The target is the ribonuclease P protein component from Cyanophyceae.

Target sequence: MSLARQYRLRSPKAFTQVYRAGKRAGARCLAIKALKLPEQAQSGCSGSRFGISISRKVSKKAVVRNRIKRQIRAALRSLLPQVQAGWQVVISVRSAGAACQYDEFLRELEKLLAKLEVIDGRP

Starting binder sequence: DEDDDFEFDPEAIAYGLLSEEEEENVEPFKYKQTKKSVFIVLYNKKTDSFVFFYLDLKTGNYFLKKNLSKKEALKLFKKYIKKDQ

This is the structural model for those sequences.
Amino acid sequence: MSLARQYRLRSPKAFTQVYRAGKRAGARCLAIKALKLPEQAQSGCSGSRFGISISRKVSKKAVVRNRIKRQIRAALRSLLPQVQAGWQVVISVRSAGAACQYDEFLRELEKLLAKLEVIDGRP
Amino acid sequence: DEDDDFEFDPEAIAYGLLSEEEEENVEPFKYKQTKKSVFIVLYNKKTDSFVFFYLDLKTGNYFLKKNLSKKEALKLFKKYIKKDQ
Repeated sequence: MSLARQYRLRSPKAFTQVYRAGKRAGARCLAIKALKLPEQAQSGCSGSRFGISISRKVSKKAVVRNRIKRQIRAALRSLLPQVQAGWQVVISVRSAGAACQYDEFLRELEKLLAKLEVIDGRP
Repeated sequence: DEDDDFEFDPEAIAYGLLSEEEEENVEPFKYKQTKKSVFIVLYNKKTDSFVFFYLDLKTGNYFLKKNLSKKEALKLFKKYIKKDQ
């Protein structure tokens, strides 16, 4: 199941801005970059948006990359109620992530987002 | 190293521009990246149609066209690669 459109990064500029200016946190399966937008640039839906990046280096098989995307989206949906306003986040899957499962993605995503203050620091 | 985790991923950008249903049903078909640009064709297995995506790596300007036949998508792919020269 895909994320609702309001929670998705939708433009190349948004991805580029996060890559250039975002703060980084990393773990075994995942790494994130998160950029807090200025208040006047935030959308009316509190503006936090996410992109999921899986390099072909992680797996050349689209079936595998699509499975991982679905698992990360599901994990992210469970965390959405805790997400603070105004963030743009790129979630990148590391090489080890090809062998990771939903529970690992959820735990890592929660930890990384909390570290960068994208979510409330209380689990 | 750690910064390698965020290598430019044009497919992620293309997928971000798709609807929820499209994103669930597309798979890669063709990919080319030059120093300047990226050219992607995706196949939507639910609709049996194709998506063409072009991205200018310097400016971030892009072009996306959906619901193409295979022939149309490949024509755009070749056209945009020629324009990039």

All structures and binding changes described here are computed predictions, not measurements.

Trial 1 makes the mutation Glu2→Gln in the starting design, our first lead. Bearing this substitution, the binder is predicted to bind the target with about the same strength. The mutation removes a negative charge from the binder's acidic N-terminal loop. Neither version settles into a reliable position on the target, so there are no contacts to interpret, and the starting design stays.

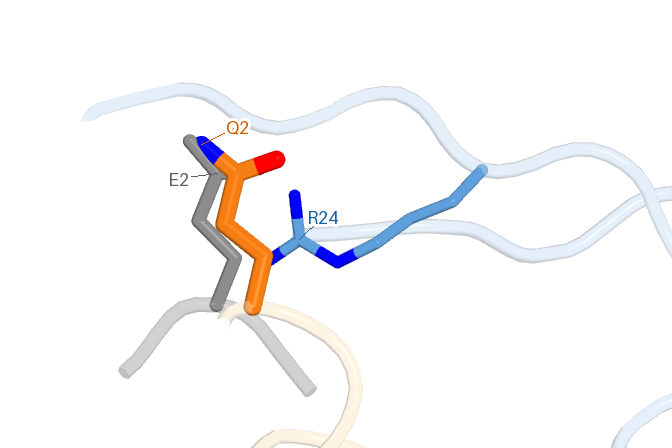
Glu2→Gln near target Arg24, with the old side chain in gray, the new one in orange and target residues in blue. Dashes in these pictures mark polar contacts in a single prediction; the text goes by what most predictions agree on, which may be fewer bonds.

Trial 2 tests Tyr62→Arg, in the binder's fourth strand. The binder bearing Arg62 is expected to engage the target about as tightly as the current lead does. The tyrosine has no dependable placement to compare against, while the arginine forms a hydrogen bond to the backbone of target Arg10. Arginine is a good donor, but this bond brings no evident advantage, and the mutation is not kept.

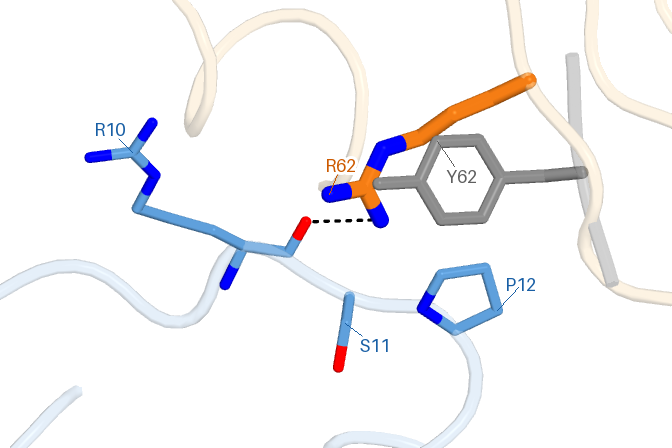
Tyr62→Arg with target Arg10, Ser11 and Pro12.

Trial 3 tries Tyr62→Phe. Our model suggests that this mutation has essentially no effect on recognition of the target. Phenylalanine keeps the aromatic ring and drops the hydroxyl, and it rests against target Pro12, at the start of a helix. Aromatic rings often pair well with proline, yet the contact is not enough to displace the current lead.

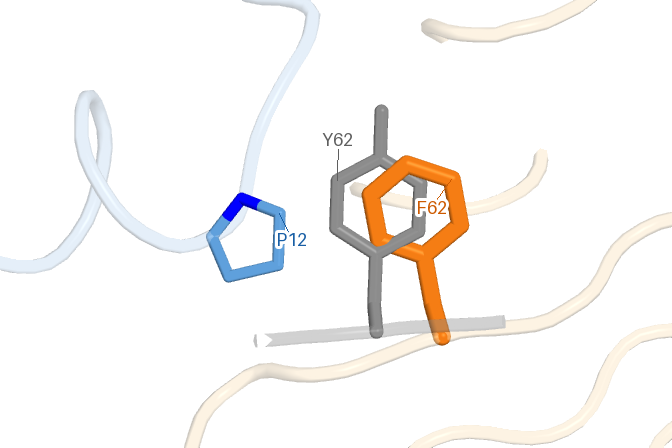
Tyr62→Phe with target Pro12.

Trial 4 introduces Ser19→Leu, in the loop between the binder's first two helices. With this substitution, predicted binding is about unchanged. A small polar side chain becomes a larger nonpolar one, but the binder's position remains uncertain with either. We continue from the starting design.

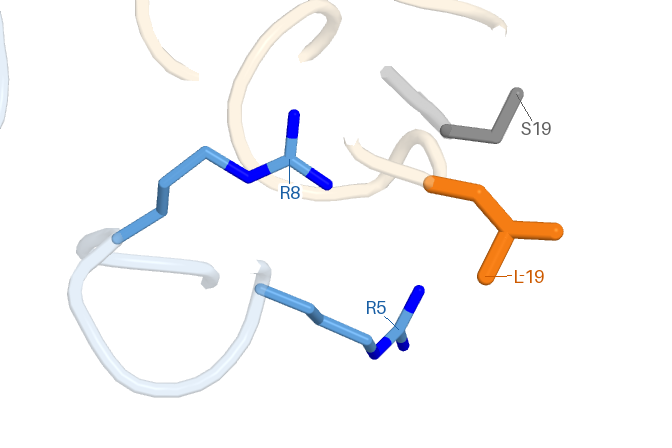
Ser19→Leu near target Arg5 and Arg8.

Trial 5 combines Asp5→Pro + Tyr62→His. The binder bearing both is predicted to engage the target more tightly than the current lead does. Where the starting design has no reliable placement, Pro5 now lies against target Ala31 and Arg94, and its backbone forms a hydrogen bond to target Ser92. His62 sits against target Pro12.

Proline restricts backbone motion and offers a compact nonpolar ring, which may help the binder's N-terminal loop settle beside the target's strands. Since Phe62 also reaches Pro12 without a gain, it is tempting to credit the proline. However, neither mutation is tested alone, so the credit belongs to the pair. Both are carried forward.

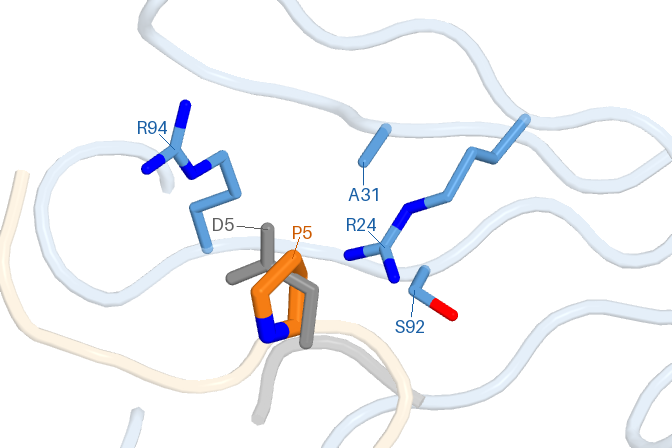
Asp5→Pro with target Arg24, Ala31, Ser92 and Arg94.

Trial 6 pairs Glu11→Leu + Ile13→Leu, both in the binder's first helix. Our model suggests that the pair hinders recognition of the target. In the current lead, Glu11 forms a salt bridge with target Arg56, and Ile13 fits against target Pro12 and Phe15. The variant can no longer be placed reliably. Leucine cannot replace the charge at position 11, and it branches differently from isoleucine at position 13. Either change could be responsible, and both are discarded.

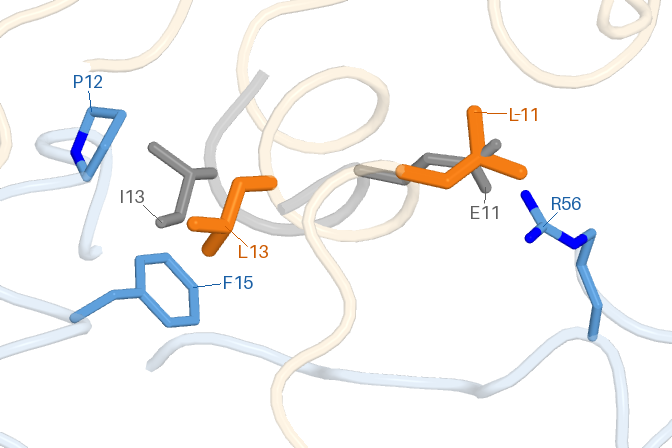
Glu11→Leu + Ile13→Leu with target Pro12, Phe15 and Arg56.

Trial 7 makes Tyr15→His, in the same helix. Bearing this substitution, the binder is predicted to bind the target less strongly. Tyr15 lies against target Lys69 and uses its backbone to form a hydrogen bond with target Arg8. With histidine, the model finds no dependable arrangement of the complex. The smaller, more polar ring may cover the lysine's hydrocarbon chain less well, though that is only an inference. Tyr15 stays.

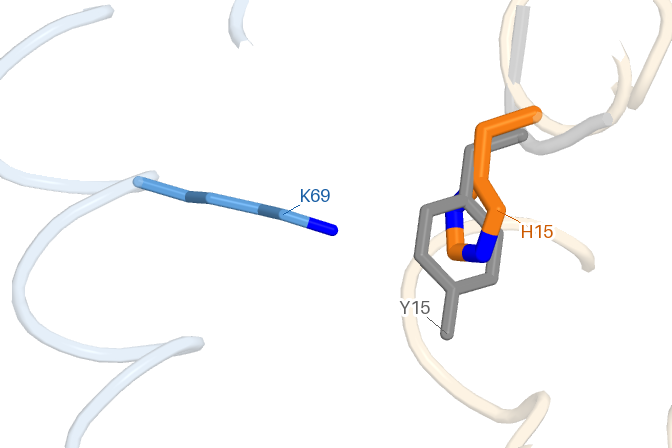
Tyr15→His with target Lys69.

Trial 8 tests Leu17→Ile, also in the first helix. The binder bearing Ile17 is expected to engage the target less tightly than the current lead does. Leu17 rests on target Pro12, whereas isoleucine loses that contact and only grazes target Arg10. A salt bridge between binder Asp3 and target Arg94 also disappears. These side chains are isomers, but isoleucine branches closer to the backbone, which probably leaves it poorly shaped to reach the proline. Leucine is retained.

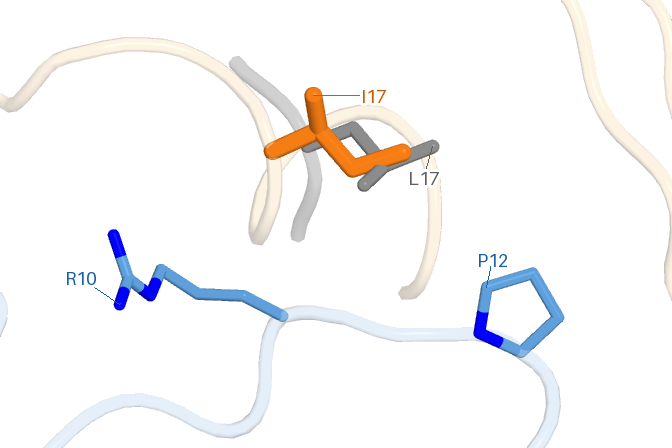
Leu17→Ile with target Arg10 and Pro12.

Trial 9 combines Pro5→Thr + Ile13→Tyr. Our model suggests that these mutations together impair recognition of the target. Thr5 preserves the backbone hydrogen bond to target Ser92 and the contact with Arg94, but loses Ala31. Tyr13 keeps target Pro12 and picks up Arg10 and Ser11, while giving up Phe15. Elsewhere, binder Glu24 gains a backbone hydrogen bond and packing at target Ser2, and binder His62 leaves Pro12.

The new contacts may be poor compensation for the nonpolar packing that is lost. We cannot separate the two mutations, and neither is kept.

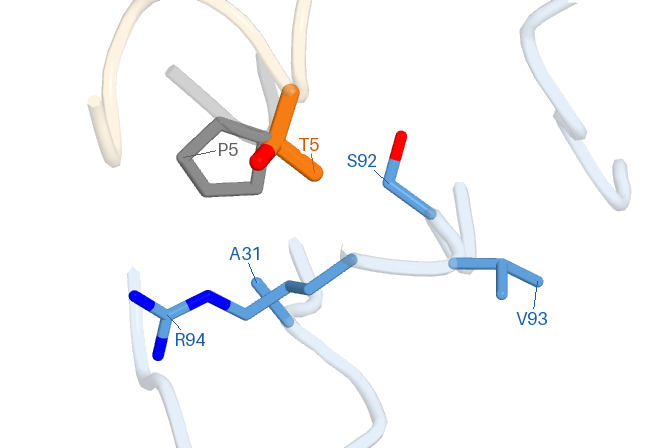
Pro5→Thr with target Ala31, Ser92, Val93 and Arg94.

Trial 10 introduces Phe8→Gly + Tyr31→Thr. With these substitutions, the binder is predicted to bind more weakly, and its position on the target becomes uncertain. In the current lead, Phe8 extends from the N-terminal loop to meet target Tyr19, while Tyr31, in the first strand, only brushes target Arg56. Glycine removes an aromatic contact and makes the loop more flexible, so it is a plausible cause, but a contribution from threonine cannot be excluded. The current lead stands.

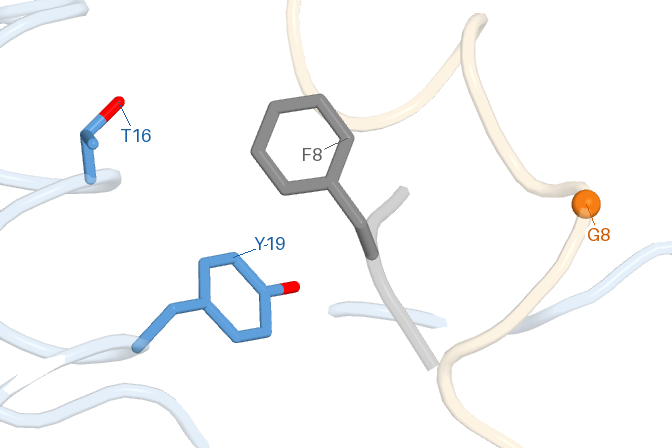
Phe8→Gly with target Thr16 and Tyr19, the variant overlaid on the earlier design's pose.

Trial 11 tries Tyr31→Met. The binder bearing Met31 is predicted to engage the target more tightly than the current lead does. Like the tyrosine, methionine makes only glancing contact with target Arg56, so the local contacts do not explain the gain. The visible difference is elsewhere: binder Phe8 now also lies against target Thr16. The flexible side chain may let the binder seat itself a little differently. Met31 joins Pro5 and His62 in the current lead.

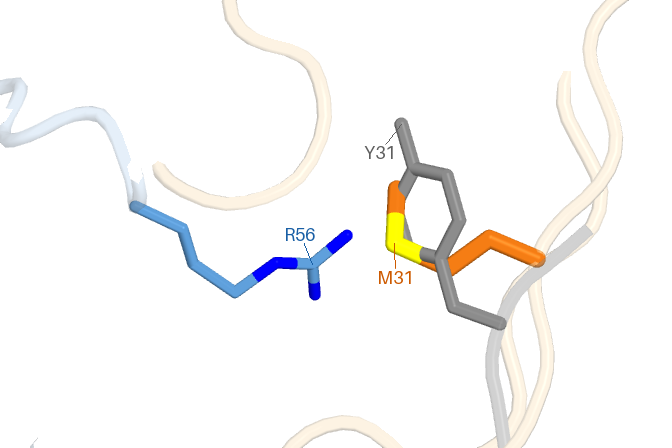
Tyr31→Met with target Arg56.

Trial 12 makes Glu20→Asp, in the binder's second helix. Our model suggests that this mutation severely hinders recognition of the target. Glu20 forms salt bridges with target Arg8 and Arg73, lies against both of them and Ser2, and accepts a hydrogen bond from the backbone of Leu3. Aspartate keeps the Ser2 contact and the Arg8 salt bridge but reaches neither Arg73 nor Leu3.

Elsewhere, binder Phe8 leaves target Thr16, and binder Glu24 loses its salt bridge with target Arg70. Binder Asp9 gains a hydrogen bond to the backbone of target Ile54, and binder Tyr15 gains contact with target Lys69, but these do not compensate. Aspartate has the same charge and is one methylene shorter, so the likely lesson is that reach matters here. Glu20 stays.

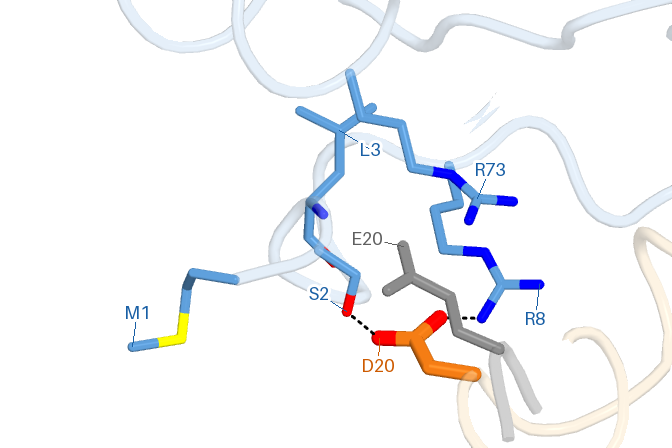
Glu20→Asp with target Ser2, Leu3, Arg8 and Arg73.

Trial 13 tests Leu17→Met. Bearing this substitution, the binder is expected to bind with about the same strength. Methionine preserves leucine's contact with target Pro12, and binder Asp3 gains contact with target Arg94. Compare this with isoleucine: the two side chains that do not branch next to the backbone both reach the proline, which suggests that shape matters as well as hydrophobicity. With no clear gain, Leu17 remains.

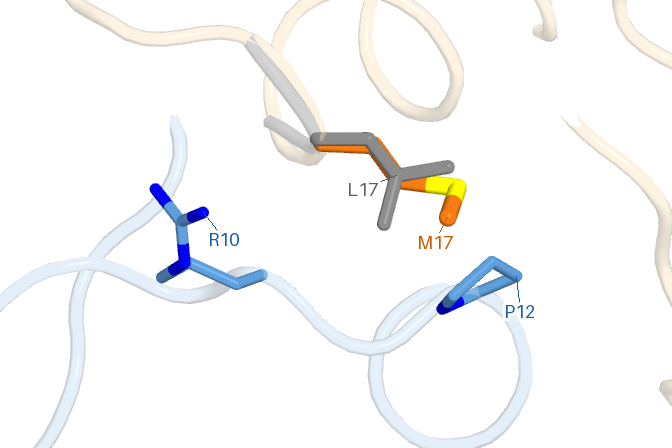
Leu17→Met with target Arg10 and Pro12.

Trial 14 introduces Gly16→Trp, in the first helix. The binder bearing Trp16 is predicted to engage the target less tightly than the current lead does. Glycine only skims the target loop formed by Arg8, Leu9 and Arg10. Tryptophan presses against target Arg8, Leu9, Phe15, Phe50, Gly51 and Ile52. It forms hydrogen bonds to the backbones of Leu9 and Phe50, and its own backbone bonds to Arg8. Binder Leu55 also gains contact with target Pro12.

However, binder Asp9 loses its packing against target Ser53, and binder Glu24 loses its backbone hydrogen bond to target Asn66. Making room for so large a ring may disturb the fit of the surrounding interface. A residue can gain many contacts while the design as a whole fares worse, and Gly16 is retained.

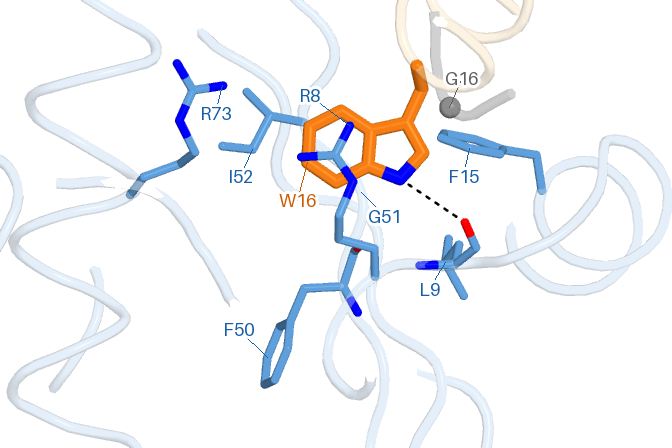
Gly16→Trp with target Arg8, Leu9, Phe15, Phe50, Gly51 and Ile52.

Trial 15 pairs Glu20→Asp + His62→Tyr. Our model suggests that the combination greatly impairs recognition of the target. Asp20 forms a salt bridge with target Arg8 and a hydrogen bond to Ser2, but again misses Arg73 and Leu3. Tyr62 rests on target Pro12, just as histidine does. Binder Phe6 gains contact with target Tyr19, while binder Tyr15 loses its backbone hydrogen bond to target Arg8. Because Glu20→Asp alone causes a large predicted loss, it is probably the main cause here too. Neither mutation is kept.

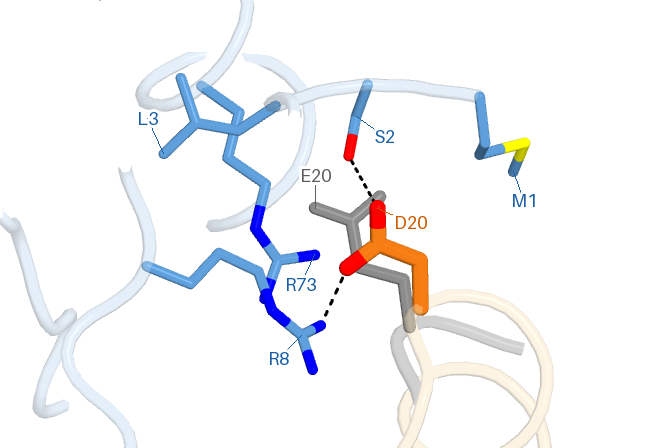
Glu20→Asp with target Ser2, Leu3, Arg8 and Arg73.

Trial 16 makes Glu7→Lys, in the N-terminal loop. Bearing this substitution, the binder is predicted to bind the target much more strongly. Glu7 forms a salt bridge with target Lys57, whereas lysine gives that up and only brushes target Tyr19. Next door, binder Phe6 exchanges its contact with target Ile32 for one with Ala25. Binder Phe53 gains contact with target Pro12, and binder Tyr15 loses its backbone hydrogen bond to target Arg8.

The lysine's own contacts do not explain the gain, and neither does simple charge matching, since the target is strongly basic. One possibility is that releasing the salt bridge lets the loop lie more favorably. Lys7 is carried forward.

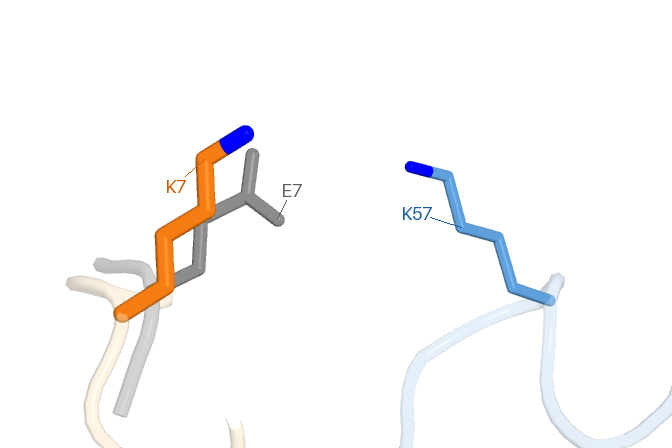
Glu7→Lys with target Lys57.

The best design overall carries Asp5→Pro + Glu7→Lys + Tyr31→Met + Tyr62→His. It is predicted to bind far better than the starting design, and its interface is modelled with confidence.

Final binder sequence: DEDDPFKFDPEAIAYGLLSEEEEENVEPFKMKQTKKSVFIVLYNKKTDSFVFFYLDLKTGNHFLKKNLSKKEALKLFKKYIKKDQ

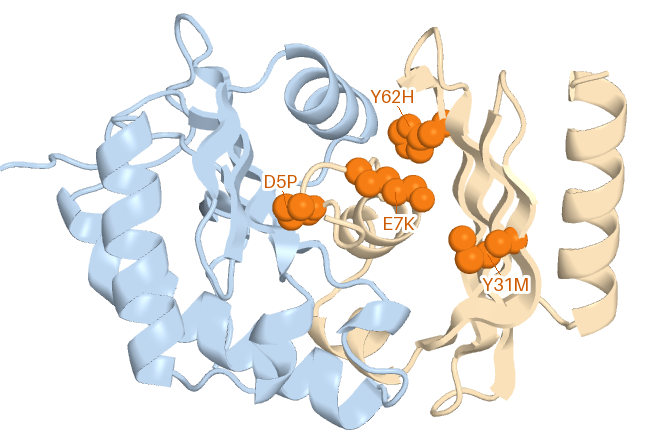
The final complex, with the target in pale blue, the binder in pale orange and the side chains that differ from the start as orange spheres.

What does this target want from a binder? The predictions favor nonpolar packing along the binder's N-terminal loop: Pro5 against target Ala31 and Arg94, Phe6 against Arg24, Ala25, Ala31 and Lys33, and Phe8 against Thr16 and Tyr19. They also favor covering target Pro12, which the final design does with Ile13, Leu17, Phe53 and His62. Position 17 accepts leucine or methionine, and position 15 prefers tyrosine to histidine. Position 16 does better as glycine than as tryptophan, and the binder's backbone at positions 16 to 18 forms hydrogen bonds with target Arg8 and Arg10.

For the target's basic helices, the predictions favor well-placed glutamates. The strongest evidence is for binder Glu20, which reaches target Arg73 and the backbone of Leu3. Binder Glu11 pairs with target Arg56, Glu23 with Lys69 and Arg73, and Glu24 with Arg70, though none of these is tested alone. Acidic residues are not preferred everywhere: position 7 favors lysine over glutamate, and position 31 favors methionine over tyrosine, both with little direct contact.

The predictions argue most strongly against shortening Glu20 to aspartate. They also disfavor isoleucine at position 17 and a bulky ring at position 16 and, on the weaker evidence of paired mutations, replacing Pro5, Phe8, Glu11 or Ile13.